# A helical minibinder on a bacterial histone-fold protein

The surface this binder covers is a largely helical, hydrophobic strip, rich in leucines and edged with acidic side chains. It belongs to a bacterial transcription factor CBF/NF-Y/archaeal histone domain-containing protein.

Target sequence: MPEALSITKPGTVETFMKANTDLRIAADALKEFQKQLDTLALSITKEAAKQAQAADRTTIMAADVKAAMTAVTGSTSDLPYLFRQLEKLTAKETADLSTLIQKWISTH

The starting binder, 86 residues in three helices: SEPEMIVARLLIELIRAIRAFRAGGGTDRAVRRFMRALRSIRRELREVLRLMEESGDPRYRETMRFIRRTLEIIDNLLNPLEAAAQ

Here is the predicted structure of the unmutated complex.
């Protein structure tokens, strides 16, 4: 955990929260909010790096971050989206996957 | 729920495996890695499906449908590769 590094500044967190609620915000709530954001950001970064590495890339792409957010939050509302992405990747009319498999089969 | 979080993770792993296979260009190494990943994901999905079926919880009905369709996709990819690898 980076001790000196945070994704946010306390003033920014307070301003954002006050713009989105009429409730008062306790000082320890601001600290906890910032801590939770830092934890989430770290988890997303680590998971997005795993996604890029699995594709033999050295660059984290937007799609990696999106997949990482789903994995970290575990939201079941994302299952239909993930399944649709899977269907697109495996559709025979998009060809790349089928072509690679058939080529390998033809030489074995 | 925790089982549905596992399913989401497995779908992301499957998508990742497919993309890695495409990047690998269809080499023997890429195919072996792909088959290994598919088998592992299939095994875990089967276990989660079994647990959901045993629970009898109707809230899992839609997720179980996704799992069964995903297993069909995995089998369609894996079966021809396993046959050719004989």
């Amino acid at each position: 955990m980076p001790e000196a590094l945070s994704i946010t500044k306390p003033g920014t967190v307070e301003t954002f929260m006050k713009a989105n609620t009429d409730l008062r915000i306790a000082a320890d709530a601001l600290k906890e909010f910032q801590k939770q954001l830092d934890t989430l950001a770290l988890s997303i970064t680590k998971e997005a790096a795993k996604q890029a590495q699995a594709a033999d890339r050295t660059t984290i792409m937007a799609a990696d971050v999106k997949a990482a957010m789903t994995a970290v939050t575990g939201s079941t509302s994302d299952l239909p989206y993930l399944f649709r992405q899977l269907e697109k990747l495996t559709a025979k009319e998009t060809a790349d996957l089928s072509t690679l498999i058939q080529k390998w089969i033809s030489t074995h | 729920s925790e089982p549905e979080m596992i399913v989401a993770r497995l779908l992301i792993e499957l998508i990742r495996a497919i993309r890695a296979f495409r990047a690998g260009g269809g080499t023997d190494r890429a195919v072996r890695r792909f088959m290994r990943a598919l088998r592992s994901i299939r095994r875990e999905l089967r276990e989660v499906l079994r647990l959901m079926e045993e629970s009898g919880d109707p809230r899992y009905r839609e997720t179980m449908r996704f799992i069964r369709r995903t297993l069909e996709i995995i089998d369609n990819l894996l079966n021809p590769l396993e046959a050719a690898a004989q």

Every structure and every effect on binding described here is computed, not measured.

The strip runs from target L79 and F83, through L86, L89 and L97, to W104. Binder helix 1 follows most of it, helix 2 meets the tryptophan end, and helix 3 touches both ends and the middle. Each step modifies the parent sequence, meaning the best design so far.

## The acidic edges and the ends of the strip

The first step combines A20E, D28E, T63I and R69N, and once they are introduced the predicted interaction weakens sharply. In the parent sequence, binder D28 hydrogen-bonds to target W104 and H108, T63 rests on target L79, and R69 lies against target F83 while pairing with E87. Binder A20 has no steady partner. The variant cannot be placed reliably, so no single replacement can be blamed.

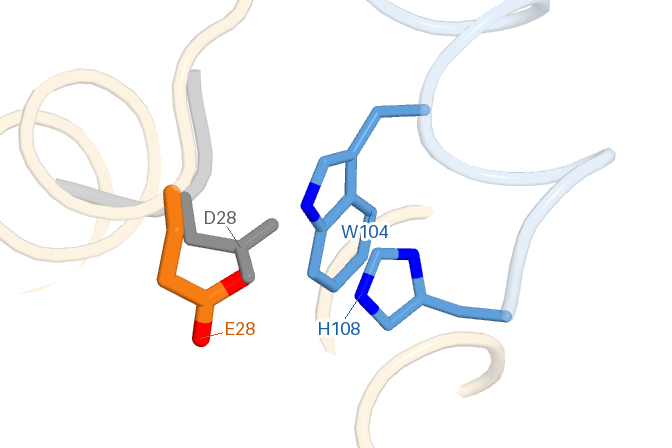
D28E laid onto the earlier pose, with the old side chain gray, the new one orange, and target W104 and H108 blue. Only one of the repeated predictions is pictured each time, with dashes for its possible hydrogen bonds; the description keeps to bonds found in a majority of the models.

With R22L, the binder is predicted to grip the target better. The arginine, on helix 1, forms a salt bridge with target D96 and touches L100, whereas leucine settles against target E93, D96 and L97. Nearby, binder I15 gains target Q85 and I18 gains target L89, although helix 3 loses touch with target T90 and L97. A compact hydrophobe probably seats helix 1 better, which would outweigh the lost ion pair. R22L enters the parent sequence.

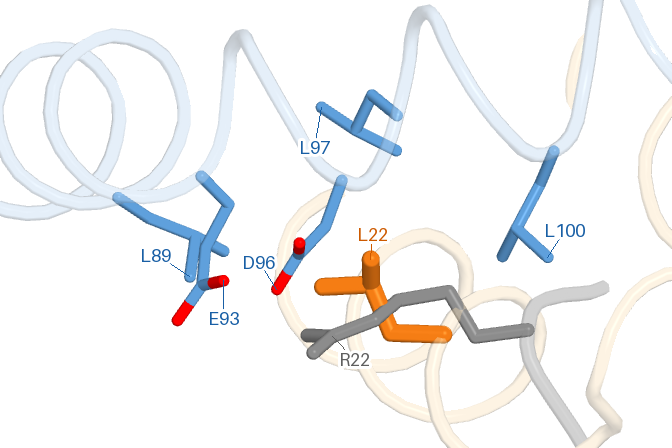
R22L among target L89, E93, D96, L97 and L100.

In the modelled complex, the R69M variant binds less favorably than the parent sequence. Methionine keeps this helix 3 position in contact with target F83 but cannot form the salt bridge to target E87. The charge seems to be the useful part, and arginine stays.

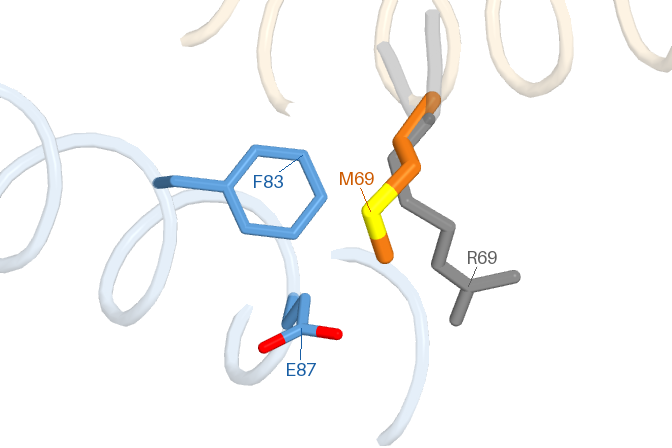
R69M beside target F83 and E87.

For F66L, a turn earlier on helix 3, the prediction is essentially unchanged binding. Phenylalanine covers target L79, P80 and F83, while leucine reaches only F83, suggesting that the ring's wider coverage brings little net benefit. The replacement is not kept.

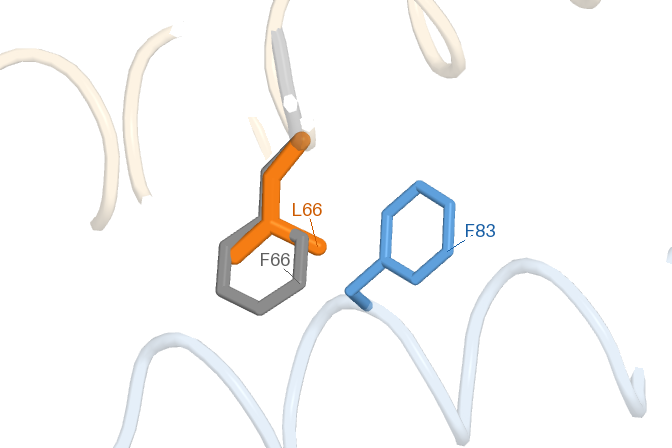
F66L near target F83, with the old binder laid onto the new pose.

Given L22K, the binder is expected to hold the target far more loosely. Lysine makes salt bridges with target E93 and D96, but gives up target L97, and binder I15 loses target Q85. Despite the acidic neighbours, nonpolar packing apparently matters more here than charge pairing. Leucine stays.

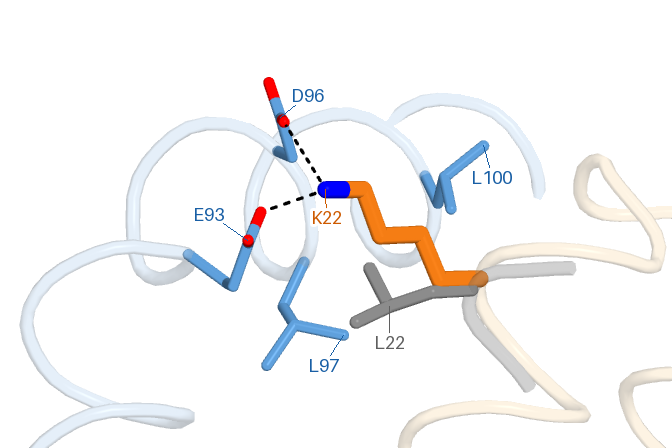
L22K with target E93, D96, L97 and L100.

## The central leucines

Together, R16I, R19L, R32T and E62F make a poorer predicted binder than the parent sequence. On helix 1, position 16 loses its salt bridge to target E47 and its contact with A54, while L19 still meets target L89. Binder positions 32 and 62 lose only glancing contacts. The missing salt bridge is a plausible cause, though this step does not isolate it, and the set is dropped.

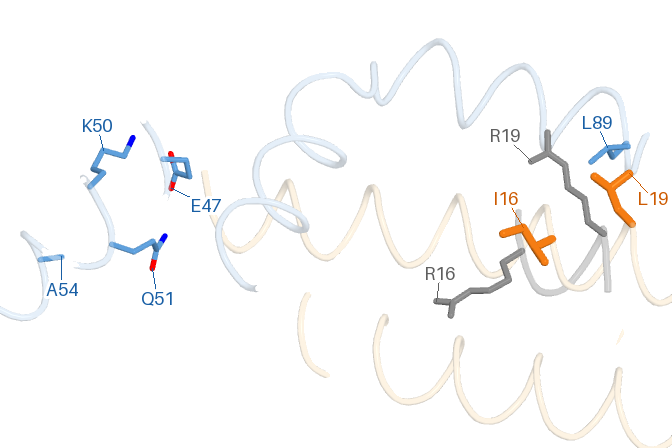
R19L and R16I with target E47, K50, Q51, A54 and L89.

Once I15K, R19V, V31W and R69T are introduced, the computed interaction weakens greatly. In the parent sequence these positions meet, respectively, target Q85 and L86, L89, W104, and F83 and E87. A lysine facing target L86 could well be costly, as could losing the E87 ion pair, but the variant yields no dependable structure to check. None is carried forward.

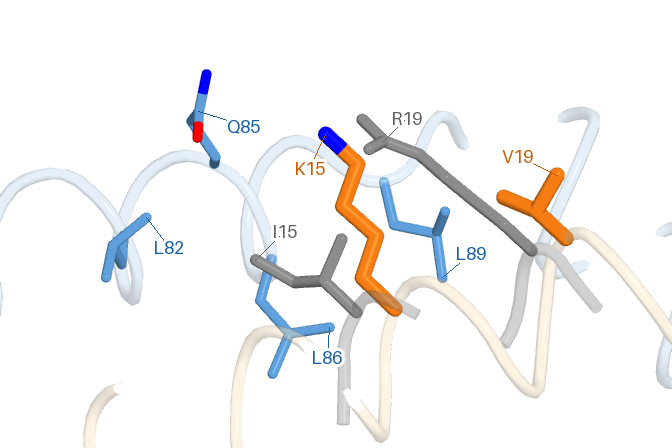
I15K and R19V with target L82, Q85, L86 and L89.

With L11S, I18L, R19F and F66S, the predicted grip is much worse, and the parent sequence stands. Beforehand, binder L11 sits on target L82, I18 on target L89 and L97, R19 on target L89, and F66 on the patch around target F83. Serine at 11 may strip away needed hydrophobic cover, but the variant's placement is too uncertain to separate the causes.

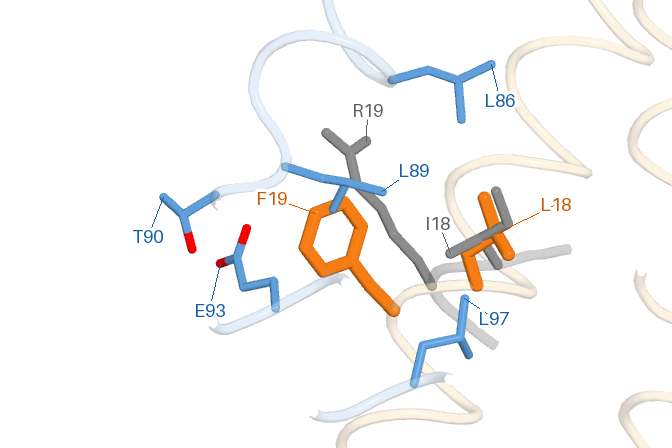
I18L and R19F with target L86, L89, T90, E93 and L97.

As modelled, the L22Y variant binds less favorably and is set aside. Tyrosine keeps target D96 and L97, trades E93 for L100, and hydrogen-bonds to the target backbone at L89 and L97. Binder I15, however, loses target Q85, a contact also missing with arginine or lysine at 22. Perhaps all these longer side chains alter how helix 1 sits.

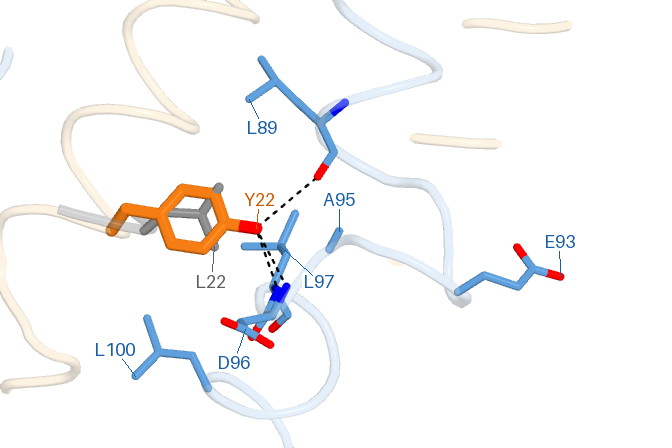
L22Y among target L89, E93, D96, L97 and L100.

## Around target W104 and F83

For V31W alone, the prediction is greatly weakened binding. The helix 2 valine lies against target W104, and with tryptophan in its place no trustworthy complex emerges. There is probably no room for a second indole, which might also account for the earlier combination containing V31W. Valine is retained.

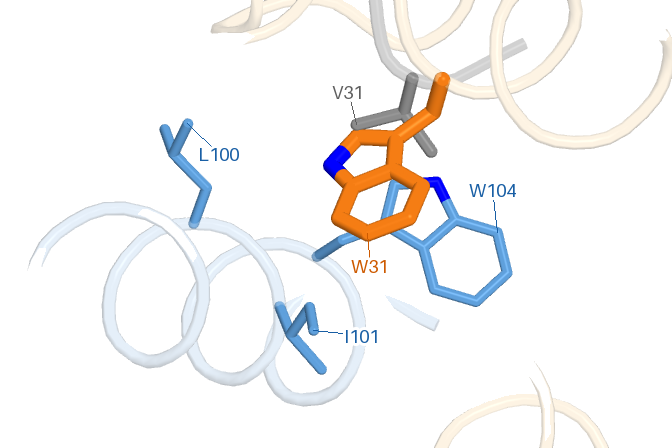
V31W near target L100, I101 and W104.

Given F66G, the binder is predicted to bind more tightly. Glycine gives up target L79 and P80 and only grazes F83. That target ring also loses binder R69, but now meets binder L11. Removing the side chain may let F83 settle toward helix 1, a contact that leucine at 66 does not bring about. F66G joins R22L in the parent sequence.

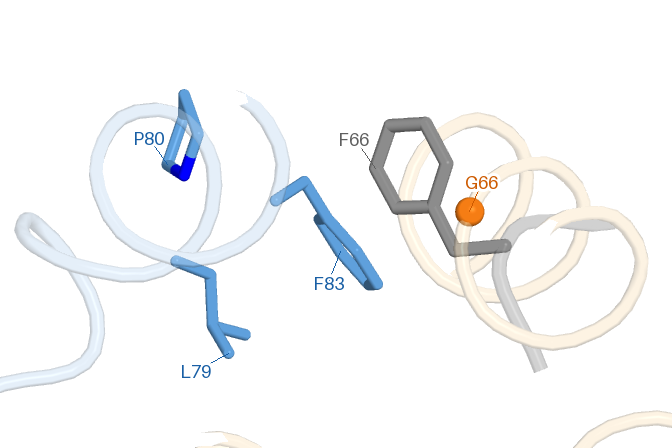
F66G with target L79, P80 and F83.

Relative to this parent sequence, L11F, F21I, V31I and A84F make a far poorer predicted binder, and are discarded. All alter existing hydrophobic contacts: binder L11 with target L82 and F83, F21 with target L97, L100 and I101, V31 with target W104, and A84 with target W104 and I105. Crowding is plausible, since three side chains grow, but there is no reliable geometry to confirm it.

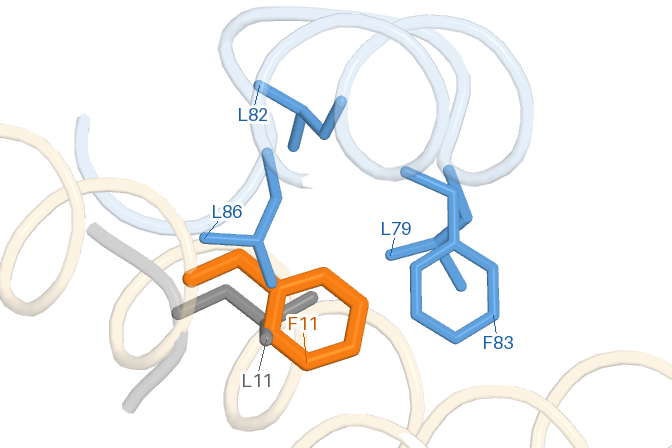
L11F among target L79, L82, F83 and L86.

Once T70S is introduced on helix 3, the predicted interaction stays about the same. Threonine rests on target L86, while serine merely brushes F83 and L86, and binder R69 adds packing against target E87. The methyl group looks dispensable, but the parent sequence is left as it is.

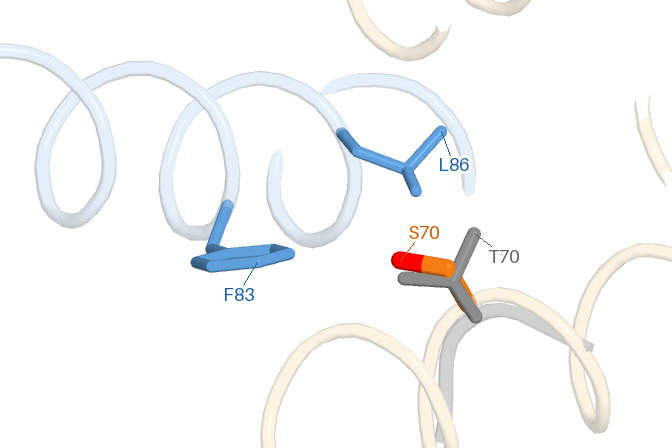
T70S beside target F83 and L86.

With T70F, the modelled grip is far worse, and the replacement is rejected. Where threonine fits against target L86, phenylalanine leaves the binder without a convincing placement. Taken with the serine result, this suggests a space that admits only small side chains.

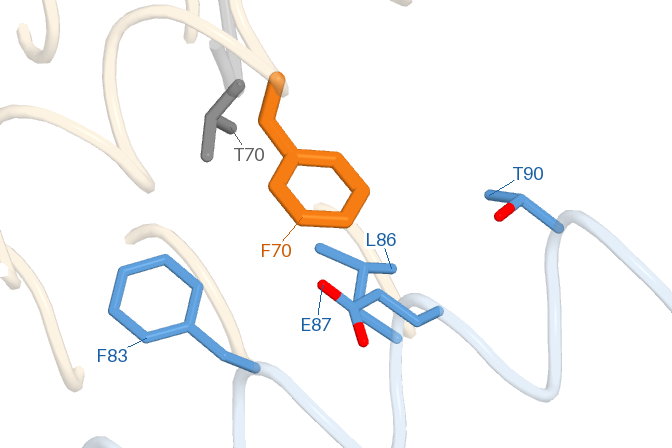
T70F with target F83, L86, E87 and T90.

## The first loop and its flanking helices

In the computed complex, the G26V variant binds less favorably. The loop glycine only skims target L100 and W104, whereas valine makes real contact with L100 and K103, and binder L77 regains target L97. The contacts do not explain the loss; the loop may need a backbone conformation that suits a branched residue poorly. Glycine stays.

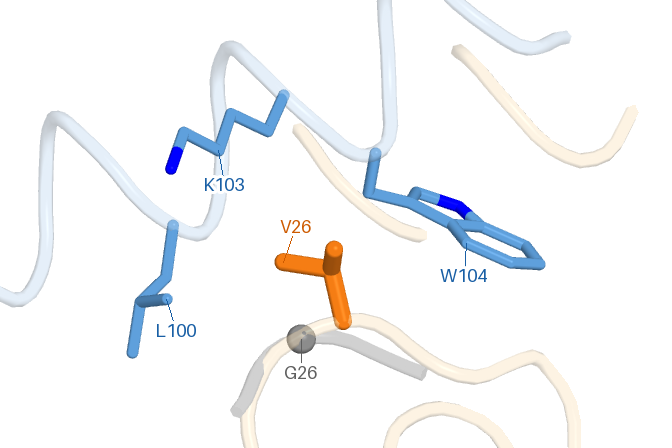
G26V near target L100, K103 and W104.

For L22K, V31T, R32Y and R33A together, the prediction is weakened binding, so the parent sequence holds. Lysine again pairs with target E93 and D96 at the expense of L97. On helix 2, T31 keeps the contact with target W104, Y32 engages that ring where arginine hardly reaches it, and position 33 stays clear of the target. Given its effect alone, L22K is the likeliest liability.

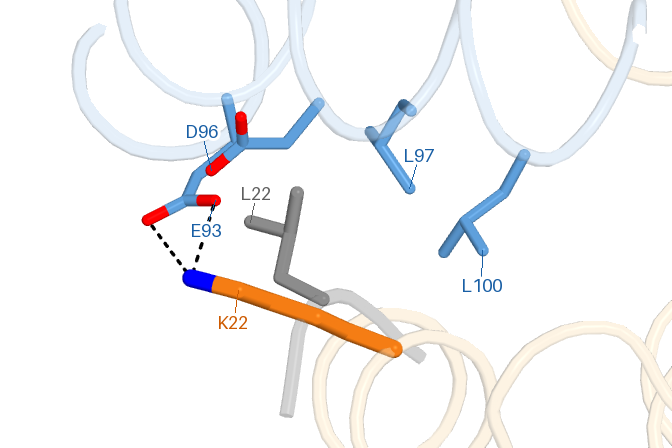
L22K among target E93, D96, L97 and L100.

Given I15M, V31T, R32Y and T70S, the binder is expected to bind more tightly, and all four are kept. The flexible methionine retains target Q85 and L86 and extends to L89, while S70 touches target F83 and L86 only lightly. Binder T31, Y32, D28 and M35 now gather around target W104, which loses its hydrogen bond to binder D28 and its contact with binder A84. The gain could come from enclosing the indole, from the methionine's reach, or both.

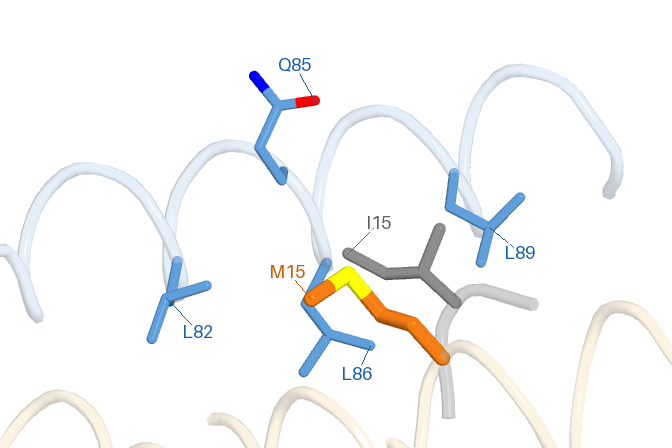
I15M with target L82, Q85, L86 and L89.

## The interface as a whole

The best design carries I15M, R22L, V31T, R32Y, F66G and T70S. It is predicted to bind far better than the starting design, with a confidently modelled interface.

Final sequence: SEPEMIVARLLIELMRAIRAFLAGGGTDRATYRFMRALRSIRRELREVLRLMEESGDPRYRETMRGIRRSLEIIDNLLNPLEAAAQ

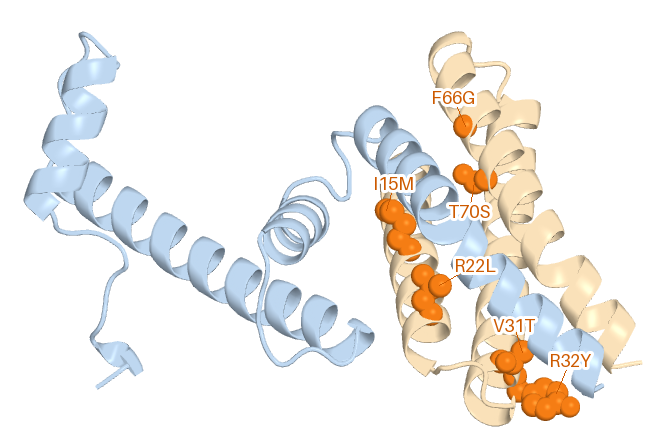
The final complex, with the target pale blue, the binder pale orange, and side chains that differ from the start as orange spheres.

For this target, the predictions favor a hydrophobic helix 1 face along the leucine strip, built from binder L11, L14, M15, I18, F21 and L22. At position 22, leucine does better than arginine, lysine or tyrosine, despite their salt bridges or hydrogen bonds. Charge is favored at binder R69, opposite target E87, and possibly at R16, opposite target E47. Around target W104, the preferred design has a small branched residue at binder 31 and tyrosine at 32, though that pairing is supported only in combination with other replacements.

The predictions also favor leaving room, with glycine at binder 26 and 66 and serine or threonine at 70. The clearest things to avoid are large aromatics at 31 or 70 and lysine at 22.